Scientist: The target is a Knr4/Smi1-like domain-containing protein from an unclassified Variovorax.

Target sequence: MNLEDPFRAVEEWSGCAISQPLRALLSSLGDTTVGDLAHFYAPVDLLERNETYETRTYCPGWLTIGDDGGGSAIVVAPDRWPTAVYLVGHGSMSRADFVEVAEDLREWISSDCSCRFPR

Starting minibinder: QGSFSKTVTVERKDGEKVKITVQIGPPGFFIVANLPDGEEVTLKLRPEDITEEKKELMEKVLKKAIANPEKIKEIMKEVAKKHDIAELKVFKRR

Backbone model:
Amino acid sequence: MNLEDPFRAVEEWSGCAISQPLRALLSSLGDTTVGDLAHFYAPVDLLERNETYETRTYCPGWLTIGDDGGGSAIVVAPDRWPTAVYLVGHGSMSRADFVEVAEDLREWISSDCSCRFPR
Amino acid sequence: QGSFSKTVTVERKDGEKVKITVQIGPPGFFIVANLPDGEEVTLKLRPEDITEEKKELMEKVLKKAIANPEKIKEIMKEVAKKHDIAELKVFKRR
């Protein structure tokens, strides 16, 4: 009913469109952990998580979609597909500190979130 | 200065593990506890609110939490309430 689009709040708050493939992937994952430490958020939690880490303020144009259970955010450009995957510490959230860990989010998840870039 | 991040794992008496992460940088001073039941407790001090008194408080919270991993959630909540640190969040797994 009033939750037909669980991404609306975070799109409105962030000003970022979330691509349809990314919406589908995040909805399919739900609140789950993939591999050892990649925790992905349920779509309904995205706004509260991104507000907490201040993604809009420190890396506008990006979206936090999960964390590594050790203080790093999993961050993507939400309007792109395929989309590369980055880690950054919650105490930074600065684009300059992004570390690319995968070129393609779907492939990263298929590899049990084990790929790291660059080698 | 740049950002600082460190994670320590502490063990409760029953063998369950708690991960405690300290992060300091442009968004502020964070203490993040990842609990065995999947909960995450985050205590955040925004950079504009940082004083020497509150930095010392955060350091005391960290030391107390490491020494008392069974009570880490209670410790963080009590400090947030007593000192009006409005940025305490508890995230539960679904």
């Amino acid at each position: 009913m009033n939750l037909e689009d669980p991404f609306r709040a975070v799109e409105e708050w962030s000003g970022c469109a979330i691509s349809q493939p990314l919406r589908a992937l995040l909805s399919s994952l739900g609140d789950t952990t993939v591999g050892d430490l990649a925790h992905f958020y349920a779509p309904v939690d995205l706004l509260e998580r991104n507000e907490t880490y201040e993604t809009r303020t420190y890396c506008p144009g990006w979206l936090t979609i999960g964390d590594d259970g050790g203080g790093s955010a999993i961050v993507v450009a939400p309007d792109r597909w395929p989309t590369a995957v980055y880690l950054v510490g919650h105490g930074s959230m600065s684009r300059a500190d992004f570390v690319e860990v995968a070129e393609d989010l779907r492939e990263w998840i298929s590899s049990d979130c084990s790929c790291r870039f660059p080698r | 200065q740049g950002s600082f991040s460190k994670t320590v794992t502490v063990e409760r008496k029953d063998g369950e593990k708690v991960k405690i992460t300290v992060q300091i940088g442009p968004p502020g001073f964070f203490i993040v506890a990842n609990l065995p039941d999947g909960e995450e407790v985050t205590l955040k001090l925004r950079p504009e609110d940082i004083t020497e008194e509150k930095k010392e408080l955060m350091e005391k919270v960290l030391k107390k939490a490491i020494a008392n991993p069974e009570k880490i959630k209670e410790i963080m909540k009590e400090v947030a309430k007593k000192h009006d640190i409005a940025e305490l969040k508890v995230f539960k797994r679904r």

Every structure and binding outcome here is a prediction, with no measured affinity behind it.

Does K19V gain or lose affinity compared with the starting design, our baseline?

Colleague: Neither; predicted affinity is conserved. The binder's Lys19 hydrogen-bonds to the backbone of target Gly69, which valine only grazes. That bond appears dispensable, and the baseline stays.

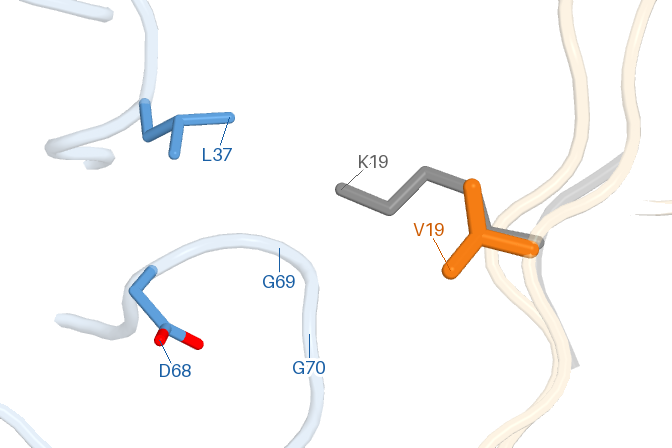
K19V near target Asp68, Gly69 and Gly70, with the old side chain gray, the new one orange and target residues blue. These views use one predicted model apiece and draw its polar contacts as dashes; the text counts only contacts that most of the models share.

Scientist: Would R93A bind better or worse?

Colleague: Worse; predicted binding drops. The binder's loop residue Arg93 forms a salt bridge with target Asp31, hydrogen-bonds to Thr33 and His39, and rests against His39. Alanine offers none of that polar chemistry, and the mutant cannot be placed reliably.

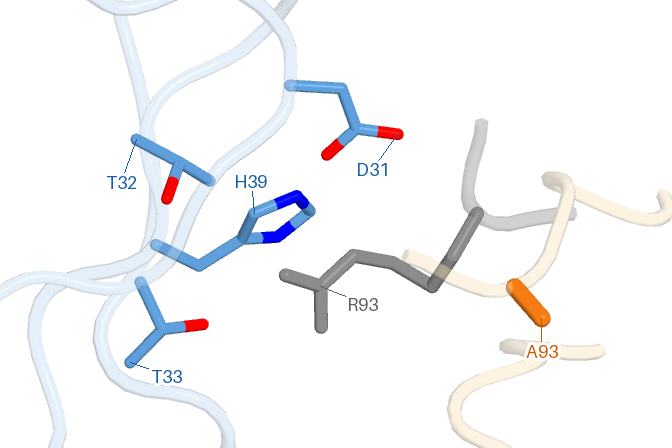
R93A with target Asp31, Thr33 and His39.

Scientist: What is your verdict on P26V/R93Y?

Colleague: Unfavourable; computed binding goes down. The binder's Pro26 normally touches target Tyr58, and tyrosine lacks Arg93's positive charge. The mutant's placement is uncertain, and either change could be responsible.

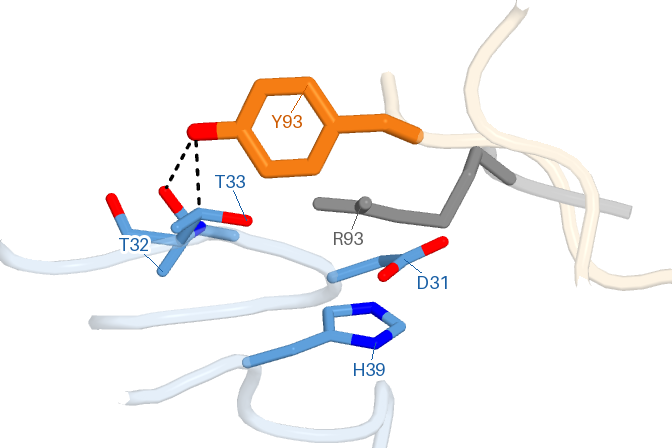
R93Y with target Asp31, Thr33 and His39.

Scientist: Does F30I gain or lose affinity?

Colleague: It gains predicted affinity and becomes the baseline. Phe30, on the binder's third strand, lies against target Gly91, whereas isoleucine only brushes His90 and Gly91. Binder Pro27 also loses touch with target Met93. A smaller hydrophobic group may fit better, but the contacts don't explain the gain.

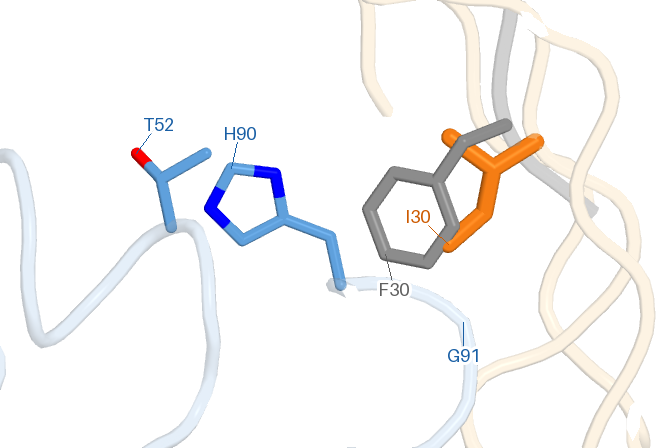
F30I with target Thr52, His90 and Gly91.

Scientist: Is P27A better or worse?

Colleague: Better; modelled binding improves, so it carries forward. Alanine keeps this binder loop against target Tyr58, Gly91 and Ser92 and adds a backbone hydrogen bond with Gly91. Unlike proline, it has a backbone NH to donate, which may explain the gain. Nearby, binder Pro26 trades target Tyr58 for Ser92, Ile30 settles against His90, and Gln23 loses some packing.

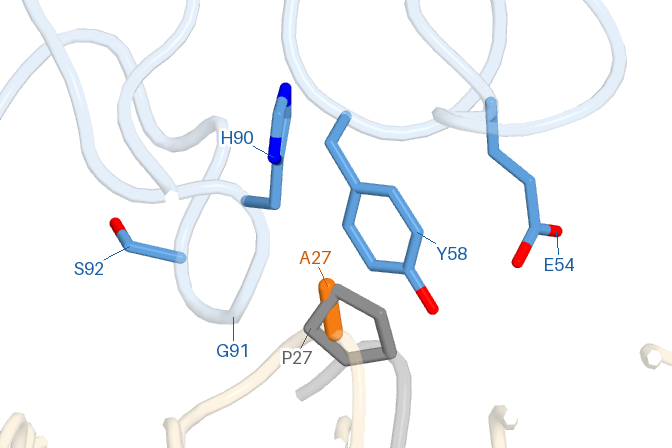
P27A with target Tyr58, Gly91 and Ser92.

Scientist: How would you judge V90F?

Colleague: Neutral; predicted binding is flat, and the baseline stays. Neither side chain at this position on the binder's fifth strand steadily contacts the target. Some contacts elsewhere disappear, including binder Arg93's salt bridge, without evident cost.

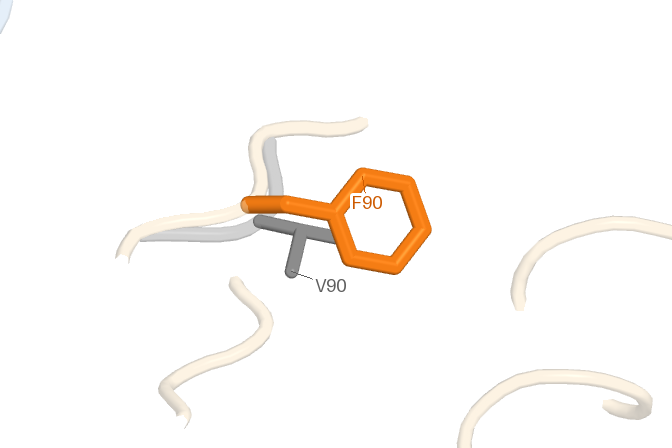
V90F, with no target residue close enough to draw.

Scientist: What happens to affinity with I30K?

Colleague: The prediction is a large loss. The binder's Ile30 sits against target His90, while the lysine mutant has no dependable binding arrangement. Putting a charge in a partly buried spot is probably costly.

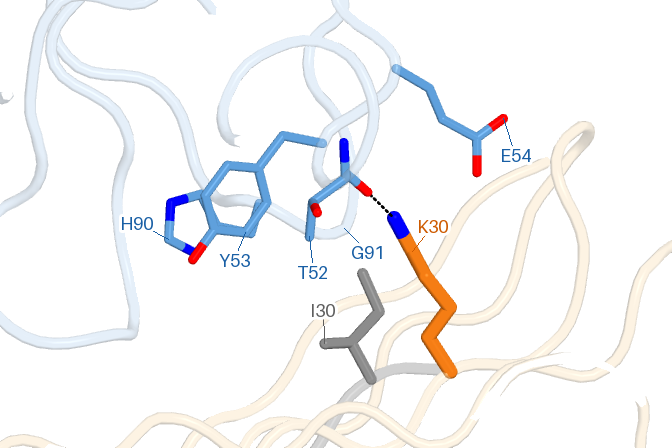
I30K with target Tyr53, His90 and Gly91.

Scientist: Should I expect R94K to bind better or worse?

Colleague: Worse, by prediction. The binder's terminal Arg94 contacts target Asp31 and forms a salt bridge with Asp45. Lysine keeps only packing against Asp31, and neighbouring Arg93 loses its bonds to target Asp31 and Thr33. Arginine's reach and broad guanidinium group seem to matter beyond charge alone.

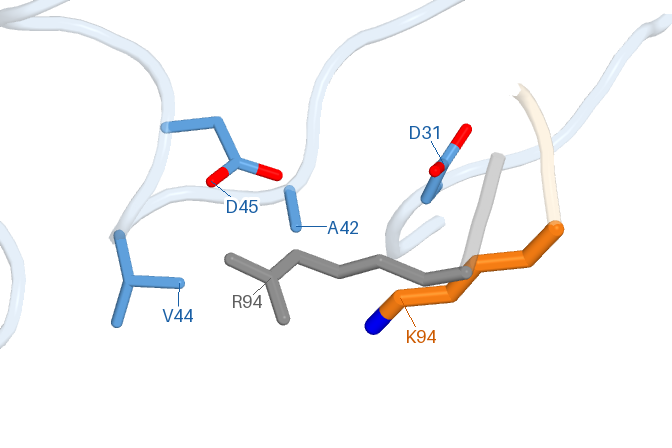
R94K with target Asp31, Val44 and Asp45.

Scientist: And your verdict on I30Q?

Colleague: Strongly unfavourable; computed binding falls sharply. Glutamine only skims target Tyr53 and His90, while binder Thr21 and Gln23 lose contacts with target Gly70 and Gly89, respectively. Since both lysine and uncharged glutamine fare badly, the position appears to need a hydrophobic side chain.

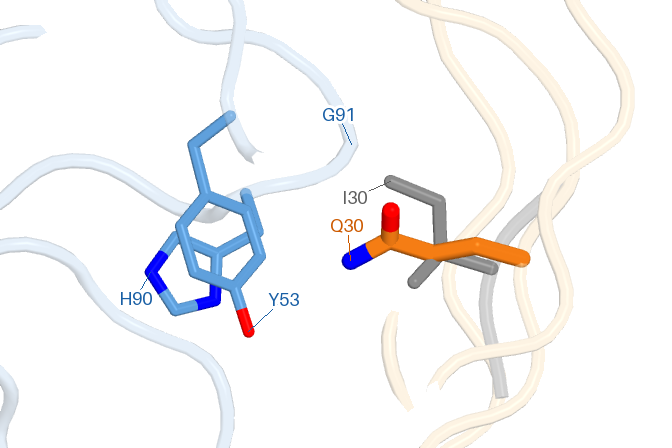
I30Q with target Tyr53, His90 and Gly91.

Scientist: Does P47Q/R93N gain or lose affinity?

Colleague: It loses predicted affinity. Binder position 47 hardly reaches target Tyr58 either way. Asn93 stays against target His39 and hydrogen-bonds to Arg49, but gives up arginine's bonds to Asp31, Thr33 and His39. Binder Arg94 also loses target Asp45. That fits a need for Arg93, though the changes aren't separated here.

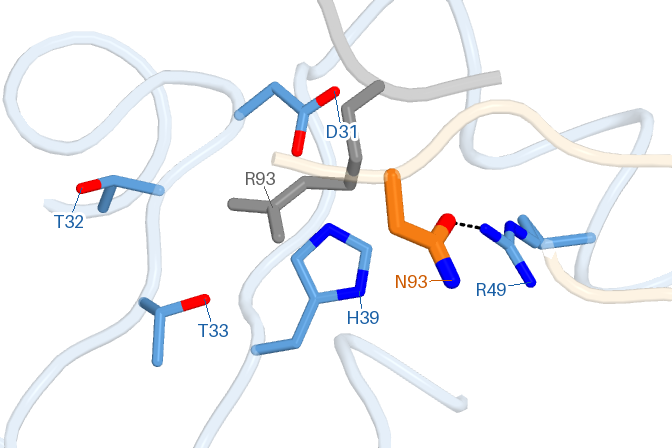
R93N with target Asp31, Thr33, His39 and Arg49.

Scientist: Would T42V bind better or worse?

Colleague: Better; predicted binding improves, making this the baseline. Thr42, on the binder's fourth strand, has no steady target contact, while valine lightly touches target Thr52 and Tyr53. Swapping a hydroxyl for a methyl may suit that helix surface, even though binder Thr21 loses its hydrogen bond to target Gly70.

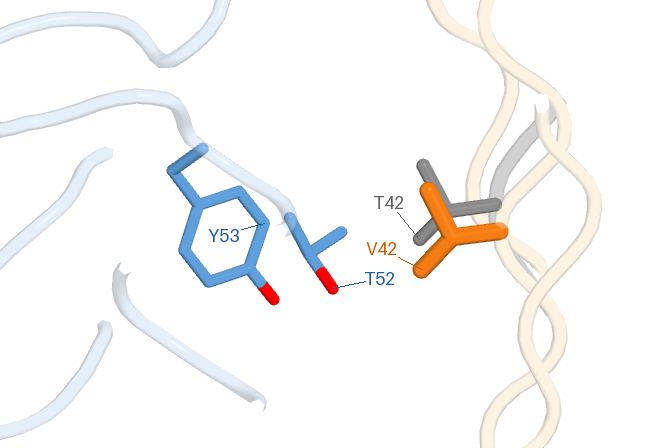
T42V with target Thr52 and Tyr53.

Scientist: How do you rate S3R/E40D?

Colleague: Favourable; computed binding goes up, and both changes carry forward. Binder Ser3 has no lasting contact, but arginine forms a salt bridge with target Asp97. Binder Asp40 keeps glutamate's salt bridge with target Arg49, loses the hydrogen bond to Tyr53, and remains near the like-charged Asp67. Binder Val42 and Arg94 gain packing against target Thr52 and Val44, respectively. The new charge pair could help, but neither change is isolated.

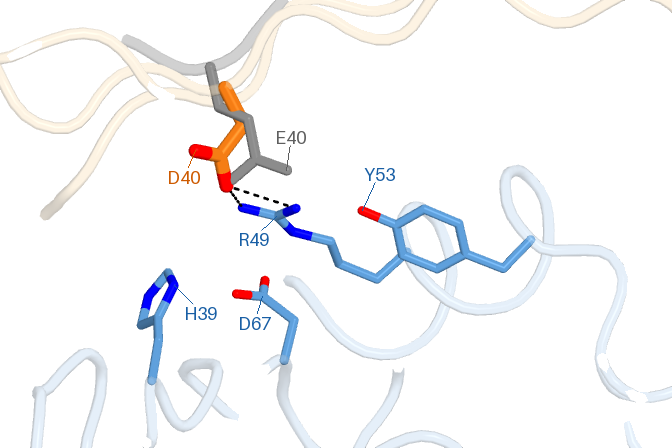
E40D with target Arg49, Tyr53 and Asp67.

Scientist: What does D40E/K92R do to affinity?

Colleague: It lowers predicted affinity. Binder Glu40 regains the hydrogen bond to target Tyr53, and position 92 only grazes target Asp31 either way. Meanwhile, binder Arg93 loses its salt bridge, and Arg94 loses packing against target Val44 and Asp45. A disturbed tail may be the cost, though I can't assign it to either change.

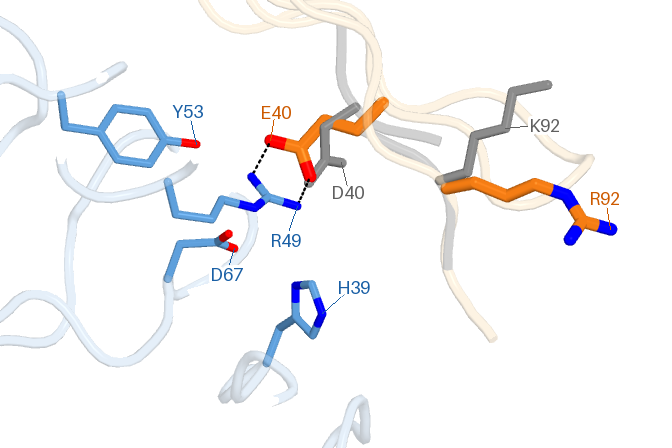
D40E/K92R with target Arg49, Tyr53 and Asp67.

Scientist: On this baseline, is V90F better or worse?

Colleague: Neither; it is predicted to bind about the same. Binder position 90 again makes no stable target contact, so valine stays.

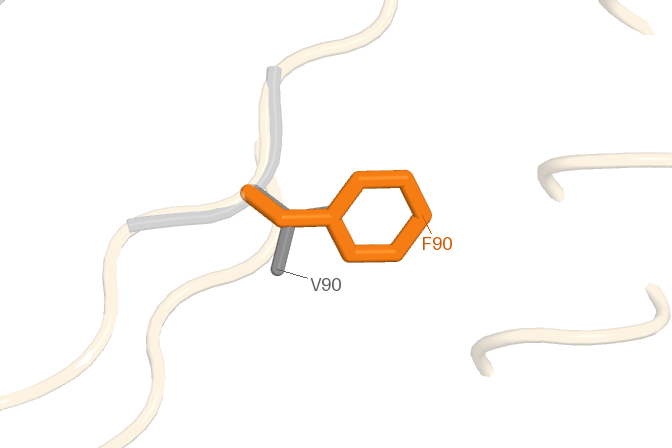
V90F, with no target residue near enough to show.

Scientist: What verdict does Q23E get?

Colleague: Neutral; modelled binding is flat, so glutamine stays. Gln23, on the binder's second strand, hydrogen-bonds to the backbone of target Gly71, His90 and Gly91. Glutamate retains the Gly91 bond and the packing against Gly71 and Gly89, which seems sufficient.

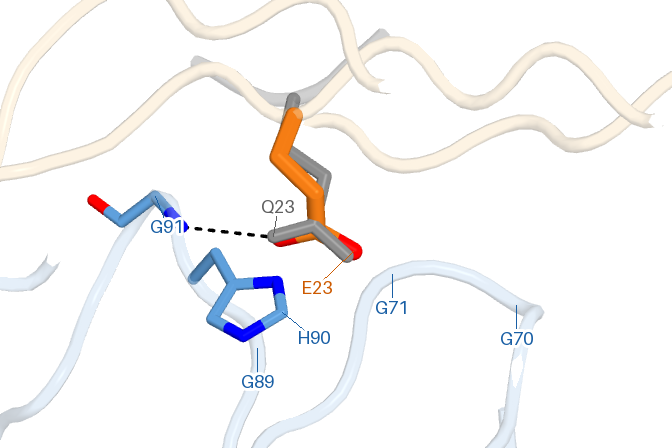
Q23E with target Gly71, Gly89, His90 and Gly91.

Scientist: Does Q23K gain or lose affinity?

Colleague: It loses predicted affinity and isn't kept. Lysine still lies against target Gly71 and Gly89 but makes none of those backbone bonds, and binder Lys44 loses its bond to target Thr52. Glutamine and glutamate can both accept a hydrogen bond, while lysine's side chain cannot, which may be the difference.

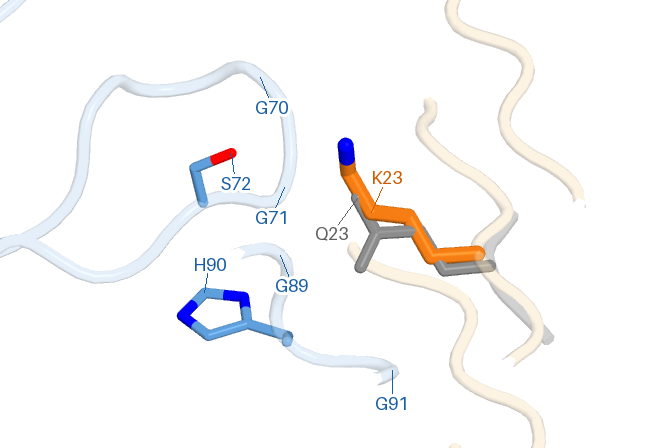
Q23K with target Gly71, Gly89, His90 and Gly91.

Scientist: Which design comes out best overall?

Colleague: S3R/P27A/F30I/E40D/T42V, which is predicted to bind far better than the start, with a confidently modelled interface.

Final sequence: QGRFSKTVTVERKDGEKVKITVQIGPAGFIIVANLPDGEDVVLKLRPEDITEEKKELMEKVLKKAIANPEKIKEIMKEVAKKHDIAELKVFKRR

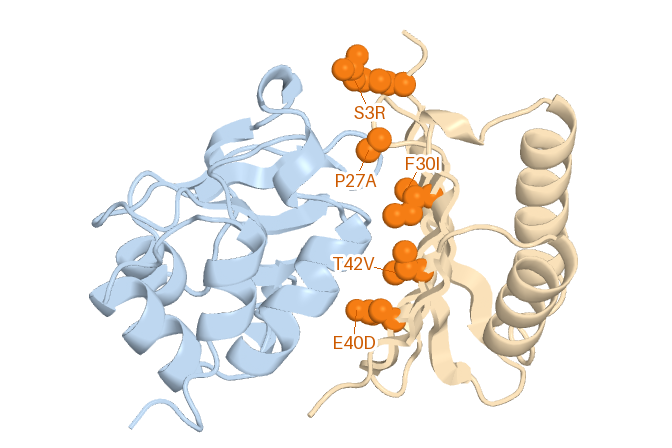
The final complex, with the target pale blue, the binder pale orange and the side chains that differ from the start as orange spheres.

Scientist: So what does this target want from a binder?

Colleague: The predictions favor arginines at binder positions 93 and 94, facing target Asp31 and Asp45. Along the target's Gly89 to Ser92 stretch, they favor a hydrogen-bond acceptor at binder position 23, alanine with its free backbone NH at 27, and hydrophobic isoleucine at 30. Valine at 42 suits target Thr52 and Tyr53.

Arg3 and Asp40 are favored as a pair, meeting target Asp97 and Arg49. Binder Lys44, Arg46, Lys89 and Phe91 also contact the target's Glu48 to Glu54 stretch, though their importance is untested. Binder positions 19 and 90 tolerate the changes tried. The predictions argue against polar or charged residues at 30, lysine at 23, and replacing either tail arginine.